# Fitting a nanobody to the helices of a HEPN domain

A helical surface rich in glutamate, aspartate and serine poses an awkward chemical problem. Its polar groups are well served by water, so a binder that covers them must offer something in return, while also fitting the few hydrophobic side chains among them. The site studied here, on a HEPN domain-containing protein from Eubacteriales, was such a surface.

Target sequence: MKDPKLELAEYRLQRAFETMEEAVALIRGNKSRGAINRLYYSVFYATRALLATKGLDYAKHSGVITFFQKEFIKTRLISVESGKTLVKAFKLRSEGDYQDFKEFNEEEVLQLHQECRKFLDEVSIYLSSLS

Starting nanobody: QVQLVESGGGLVQAGGSLRLSCAASGSIFIPNLMGWYRQAPGKQRDFLAVISTEGGTKYADSVKGRFTISRDNAKNTAYLQMNSLKVEDTAVYYCAAEYYVGGFRRYWGQGTQVTVSS

Computed backbone of the complex, before any changes:
Amino acid sequence: MKDPKLELAEYRLQRAFETMEEAVALIRGNKSRGAINRLYYSVFYATRALLATKGLDYAKHSGVITFFQKEFIKTRLISVESGKTLVKAFKLRSEGDYQDFKEFNEEEVLQLHQECRKFLDEVSIYLSSLS
Amino acid sequence: QVQLVESGGGLVQAGGSLRLSCAASGSIFIPNLMGWYRQAPGKQRDFLAVISTEGGTKYADSVKGRFTISRDNAKNTAYLQMNSLKVEDTAVYYCAAEYYVGGFRRYWGQGTQVTVSS
Repeated sequence: MKDPKLELAEYRLQRAFETMEEAVALIRGNKSRGAINRLYYSVFYATRALLATKGLDYAKHSGVITFFQKEFIKTRLISVESGKTLVKAFKLRSEGDYQDFKEFNEEEVLQLHQECRKFLDEVSIYLSSLS
Repeated sequence: QVQLVESGGGLVQAGGSLRLSCAASGSIFIPNLMGWYRQAPGKQRDFLAVISTEGGTKYADSVKGRFTISRDNAKNTAYLQMNSLKVEDTAVYYCAAEYYVGGFRRYWGQGTQVTVSS
């Protein structure tokens, strides 16, 4: 019988990659605010996949970020660079949600995309090694 | 329907080298991850190495420094270069591929025997 924690992690990883595909579609359509939103949620779901491996789940974004830092970054299971990516993506998504005239230039969106893809890549490698 | 075909196994003396190959076919997608595992008689299957589409890798401690995983995305093929082989490396070696678009799916090859003699 497959480990339920790993099963949930794999499902959340699937959602992360599906959300990244949504972000790519929005980037191609020059929908920068939407793209930033989807980039954040892609790494957010991947982060929740990691937390699932430890049986952790938090309702608030701040709880997800805090415990990701404590359980995976401080312990060096996941790179500091990916820790920075999650925080950056959260900040940019928050700016897009709450600042009425916030605009995101193309370079900023493409840079975040590259960083979020690297994040998803690292999470997928980590989860695969637990099999 | 995804199929994985391993090749390159065989008999080798301790200290020698082998290169395993694994070709994936049957999907329009490139596998998100390709990896290698092994299983000795009476033991559980062990993780050895994994590589992403972008070249990120992870190795089990038992093979780090001796084994190198690589992939050719154009051929949907992964390779495992095994150097400094030891008798304890004797096992059936399995390739795996993971796909995430349209659902999480993992596929396994049939396995290829590697036998290391002293």

Residues are numbered sequentially along each chain, not by an antibody scheme. In the starting model, the binder's CDR1, CDR2 and nearby framework met the target's C-terminal helix, from R117 to S129, while CDR3 also reached the helical stretch from E10 to E21. Every structure and outcome here was computed, and none was measured in a laboratory. Each candidate was built on and compared with the best design so far, called the current lead.

## CDR3 and CDR2 across the two helices

The first candidate carried E98Y+V101I, both in CDR3. The binder's E98 had hydrogen-bonded to target S128, and V101 had rested against target E21. The pair scored about level with the starting design and was not kept.

I101 reached target F17 and E18 as well as E21, while Y98 lay against S128 without the hydrogen bond. The binder's framework residues Y37 and F47 lost their contacts with target S128 and S129. A gain at one position may have offset a loss at the other, but the pair could not establish that.

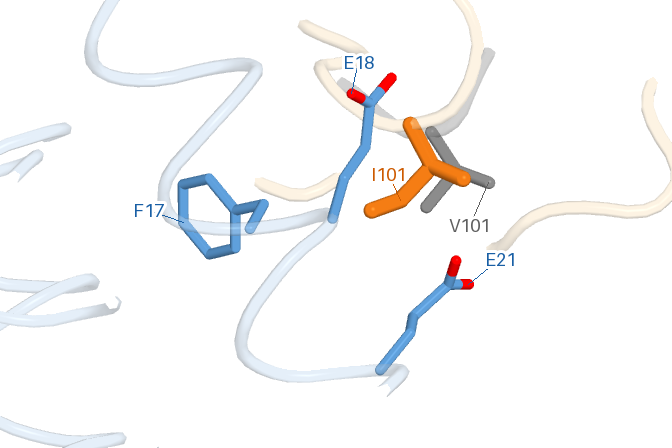
V101I beside target F17, E18 and E21, with the old side chain in gray, the new one in orange and target residues in blue. Dashes in these pictures mark polar contacts in a single prediction; the text follows the consensus of the predictions, so the two can differ.

Next came K58V in CDR2, where the lysine had lain across target I125 and S129. This candidate ranked far lower than the current lead. Valine still touched I125 but no longer reached S129. Lysine offers a long, flexible hydrocarbon stem with a charged tip, and a short branched side chain probably could not span the same surface.

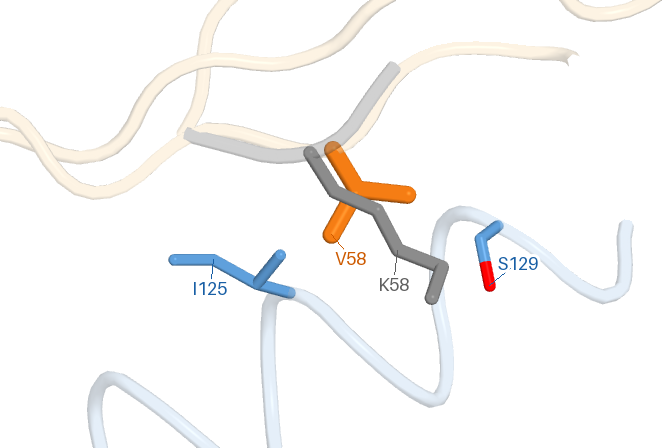
K58V with target I125 and S129.

G56S+V101L changed a CDR2 glycine that had only grazed target D121 and I125, along with the valine on target E21. The modelled interface improved, and this candidate became the current lead.

L101 spread over target F17, E18 and E21, S56 remained at the fringe, and the binder's E54 now packed against target R117. Leucine plausibly helped by covering the aromatic ring and the glutamates' hydrocarbon stems. Neither change was tested alone, however, and isoleucine had reached the same residues in a candidate that gained nothing overall.

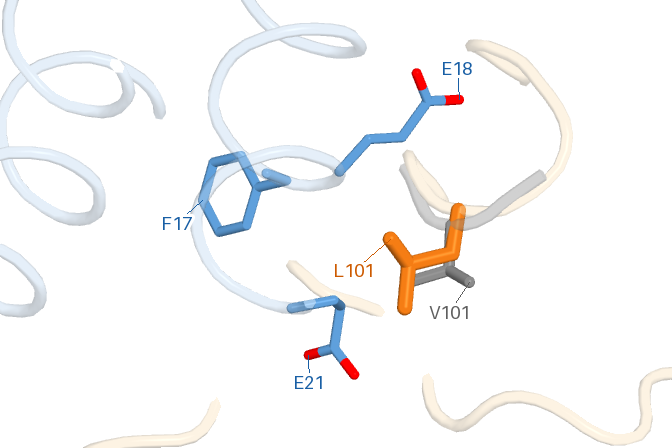
V101L with target F17, E18 and E21.

## The CDR2 face and the ends of the target chain

E54G removed the binder side chain that lay against target R117. The ranking was essentially unchanged, and the current lead stayed. Glycine made only a glancing contact with target D121, which suggested that the packing on R117 had contributed little.

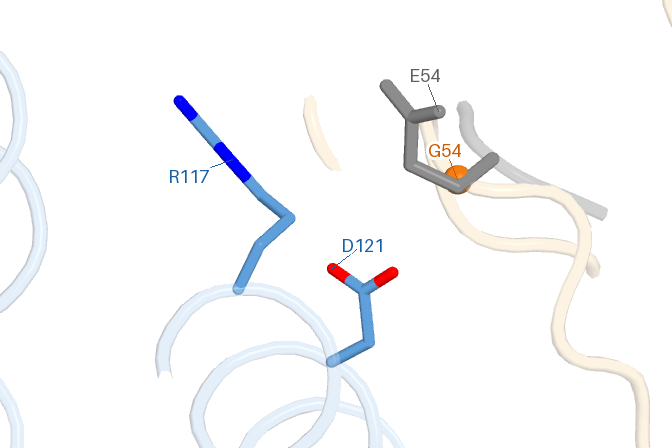
E54G with target R117 and D121.

K58Y+R106T replaced two basic residues. In the current lead, K58 touched target I125 and S129 and hydrogen-bonded to the latter, while R106 in CDR3 hydrogen-bonded to the target's last residue, S131. The result was a far poorer predicted binder. The nanobody could not be placed reliably on the target, so there were no new contacts to interpret and the damage could not be assigned to either change.

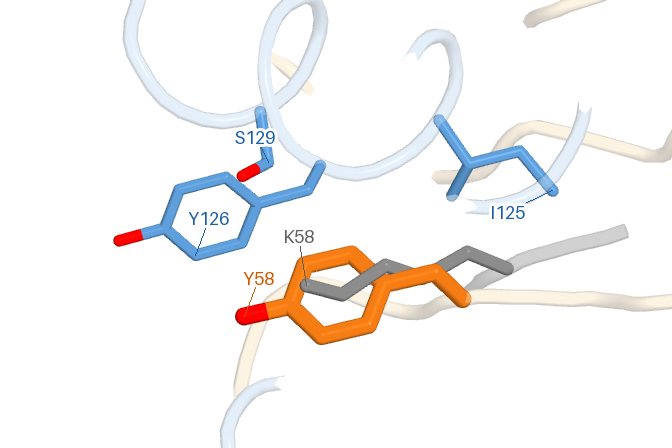
K58Y with target I125, Y126 and S129.

With E54Y, an aromatic ring replaced the glutamate beside target R117. The candidate scored about the same as the current lead and was set aside. Tyrosine also packed against R117, while the binder's S52 lost its packing on target D121. Since residues as different as glycine and tyrosine were tolerated, position 54 appeared to be permissive.

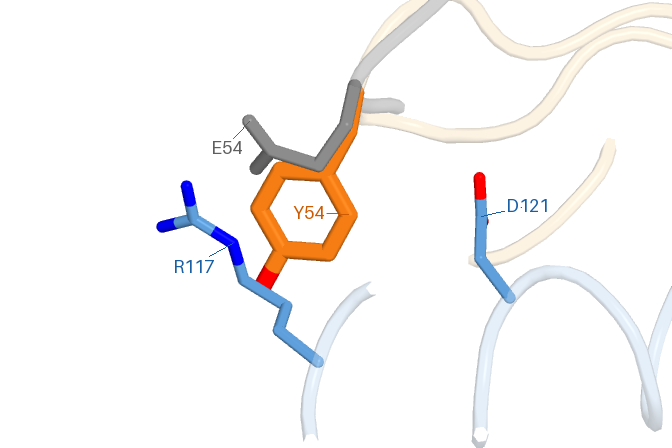
E54Y with target R117 and D121.

K58W put tryptophan in place of the lysine that spanned target I125 and S129. It scored below the current lead. The ring kept contact with I125, but both the packing and the hydrogen bond at S129 were gone. A small and a large hydrophobic residue had now each lost S129, suggesting that bulk could not replace lysine's flexible reach and polar tip.

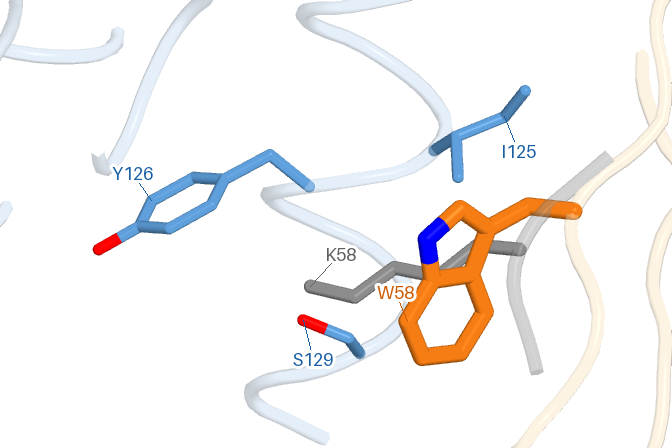
K58W with target I125, Y126 and S129.

V50Q+G103P altered a CDR2 valine that sat against target I125 and a CDR3 glycine that skimmed target Q14. The modelled interface deteriorated sharply, and no dependable binding arrangement emerged. A polar amide may have been a poor neighbour for isoleucine, or proline may have restricted a backbone that needed glycine's freedom. The candidate could not distinguish these possibilities.

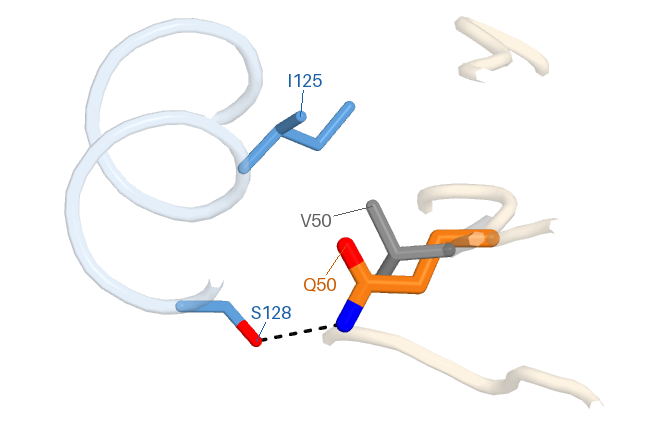
V50Q with target I125 and S128.

K58Q+R106Y again exchanged the lysine on target I125 and S129 and the arginine bonded to target S131. It ranked far below the current lead, and its position on the target was uncertain. Like the earlier pair at these positions, it removed two positive charges from a binder facing an acidic site. That may have mattered, although there were no trustworthy contacts to support the idea.

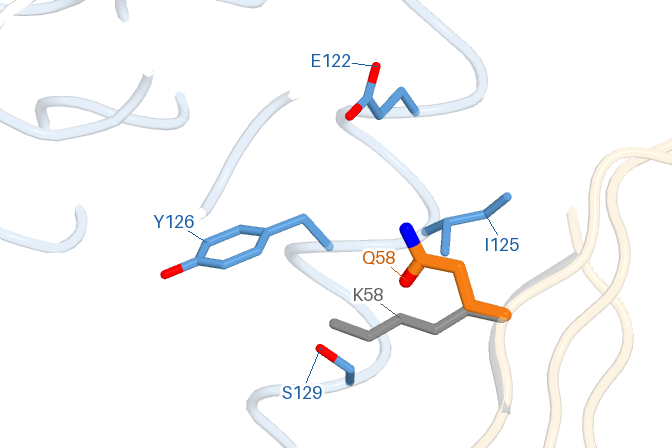
K58Q, overlaid on the earlier design's pose, with target E122, I125, Y126 and S129.

## CDR1 against the C-terminal helix

L33Q+G103S changed the CDR1 leucine that covered target S124 and I125, together with the glycine near target Q14. The combination was predicted to destabilize the complex greatly.

Q33 formed hydrogen bonds to target S124, S128 and the backbone of I125, while S103 still hardly met Q14. Elsewhere, the binder's S52 lost its hydrogen bond to target D121, and L101 lost contact with target E18. New hydrogen bonds need not be a net gain, because a buried amide must first give up its bonds to water. That cost may have applied here, though the serine could also have disturbed CDR3.

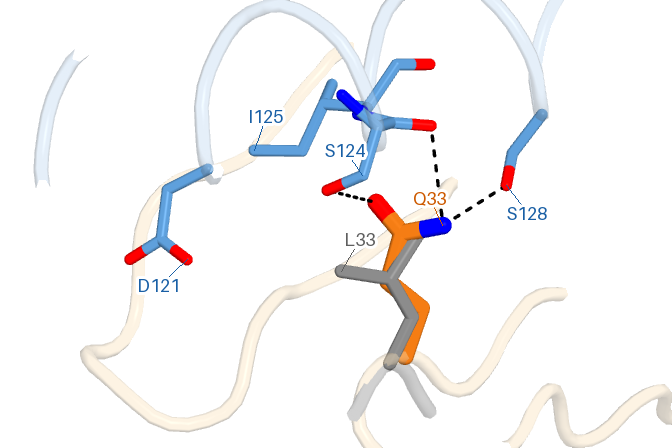
L33Q with target D121, S124, I125 and S128.

L33M replaced the same leucine, on target S124 and I125, with methionine. This was a better predicted binder and became the current lead, now carrying L33M+G56S+V101L.

M33 kept both contacts and extended to target S128. Its neighbours adjusted too: the binder's S52 and S56 settled against target I125 as V50 lost that contact, and E54 shifted its packing from target R117 to D121. Methionine's unbranched, flexible chain probably followed the helix more closely without bringing a strongly polar group into the interface.

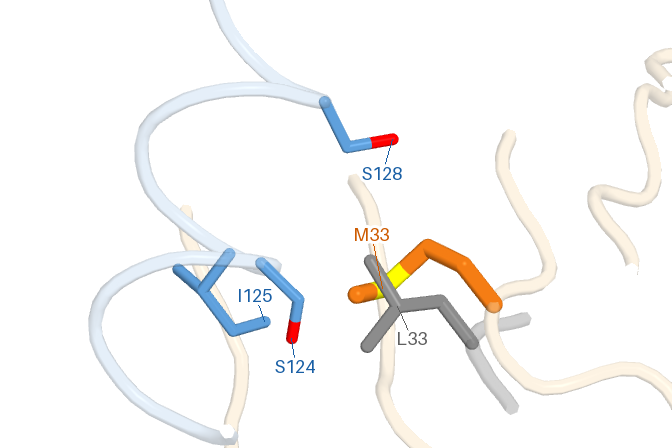
L33M with target S124, I125 and S128.

## Polar contacts around target D121, S128 and E10

The next candidate was E54G+E98R. In the current lead, E54 made a salt bridge with target R117 and touched D121, while E98 hydrogen-bonded to target S128. The candidate scored far below that lead.

G54 had no consistent contact, and R98 formed a salt bridge with target E10. Meanwhile the binder's R106 lost its own bridge to E10, M33 lost target S128, and S56 lost a hydrogen bond to target D121. The new arginine may have displaced an existing partner of E10. E54G had been neutral on an earlier lead, which cast suspicion on E98R without isolating it.

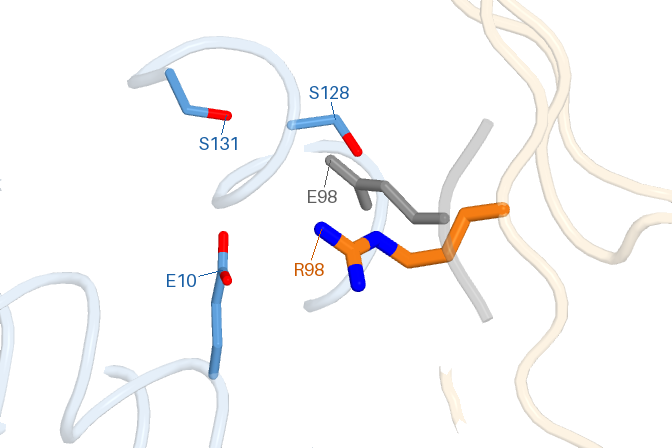
E98R with target E10, S128 and S131.

S52P changed the CDR2 serine that hydrogen-bonded to target D121 and touched I125. The modelled interface deteriorated markedly. Proline kept the I125 contact but had no hydroxyl to offer the aspartate. The binder's E54 also lost target R117 and D121, and M33 lost S128, so the missing bond and a constrained backbone probably unsettled the surrounding interface.

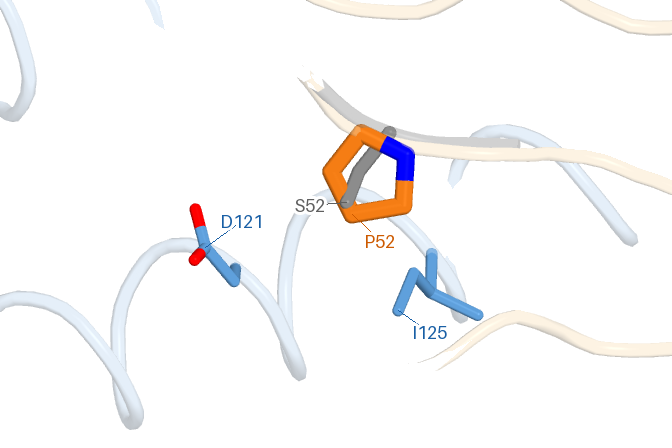
S52P with target D121 and I125.

E98R then appeared alone, replacing the glutamate bonded to target S128. It ranked far lower than the current lead, showing that this change was enough for a large drop.

R98 looked well connected, with a salt bridge to target E10 and hydrogen bonds to S128 and S131, and the binder's Y100 gained contacts with target E10 and Q14. Yet M33, Y100 and L101 lost their packing on target S128, S124 and E18, respectively. The long, oppositely charged side chain apparently made its contacts at the expense of its neighbours' fit.

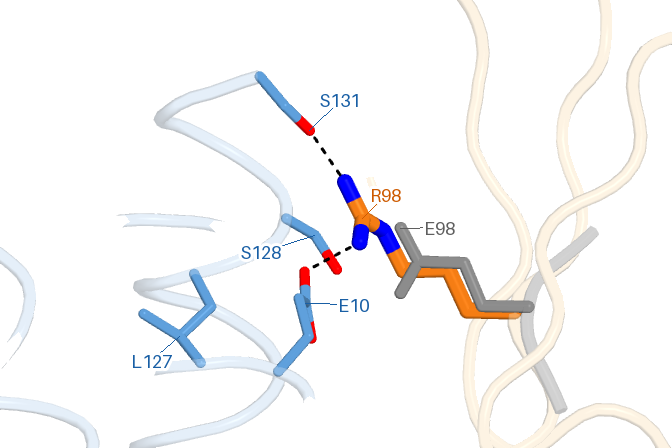
E98R with target E10, L127, S128 and S131.

S52R placed arginine where serine had met target D121 and I125. It was predicted to destabilize the complex severely, and the model settled on no reliable placement. Although arginine can pair with aspartate, there was probably too little room for it. Together with the proline result, this pointed to a need for a small hydrogen-bond donor.

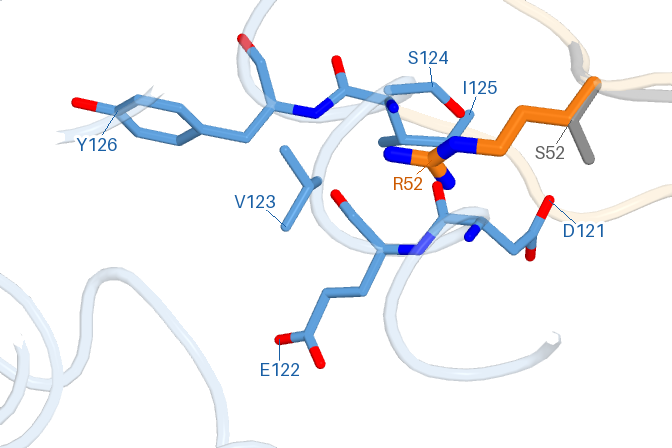
S52R, overlaid on the earlier design's pose, with target D121 through Y126.

F104Y+R106E changed two CDR3 residues. F104 had lain against target E10 and bonded through its backbone to Q14. R106 had bridged to target E10 and bonded to S131, while sitting near the like charge of target K2. This candidate was a much poorer predicted binder, with no trustworthy bound arrangement. Glutamate at 106 might have suited K2 but would be expected to repel E10. The effect of the added tyrosine hydroxyl could not be separated from this charge reversal.

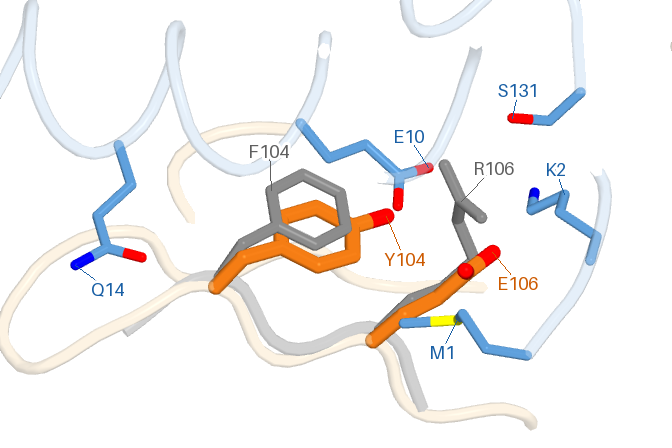
F104Y+R106E, overlaid on the earlier design's pose, with target M1, K2, E10, Q14 and S131.

## The interface as a whole

The best design carried L33M+G56S+V101L. It ranked far higher than the starting nanobody, and its interface was predicted with confidence.

Final nanobody: QVQLVESGGGLVQAGGSLRLSCAASGSIFIPNMMGWYRQAPGKQRDFLAVISTEGSTKYADSVKGRFTISRDNAKNTAYLQMNSLKVEDTAVYYCAAEYYLGGFRRYWGQGTQVTVSS

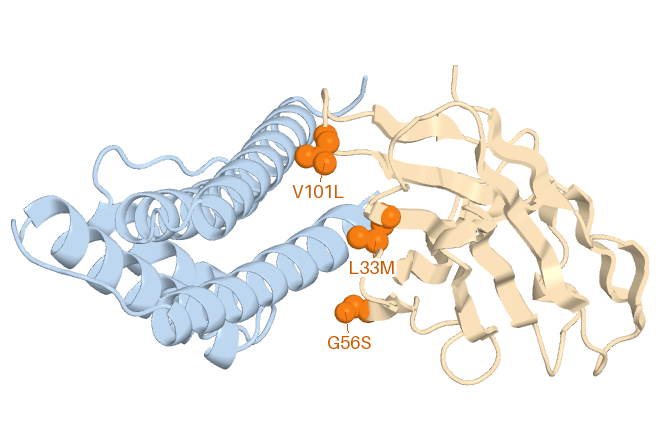
The whole final complex, with the target in pale blue, the binder in pale orange and the side chains of L33M, G56S and V101L as orange spheres.

The predictions favored flexible hydrophobic side chains on both helices: methionine at binder position 33 over target S124, I125 and S128, and leucine at 101 over target F17, E18 and E21. The leucine's benefit was seen only together with serine at 56, which in the final model bonded to target D121 and touched I125. The binder's aromatic Y37, F47, Y100 and F104 completed the surface, though none was tested alone.

Around this packing, the predictions favored keeping a small hydroxyl at 52 for target D121, lysine at 58 reaching target S129, and glutamate at 98 for target S128. Arginine at 106, facing target E10 and S131, also seemed worth keeping, although it was changed only in pairs. Position 54 was the most forgiving.

They disfavored proline or arginine at 52, hydrophobic replacements at 58 and arginine at 98. Less certainly, they also disfavored glutamine at 33 or 50, beside target I125. Extra hydrogen bonds and salt bridges did not raise a design's rank when its neighbouring contacts were lost along the way.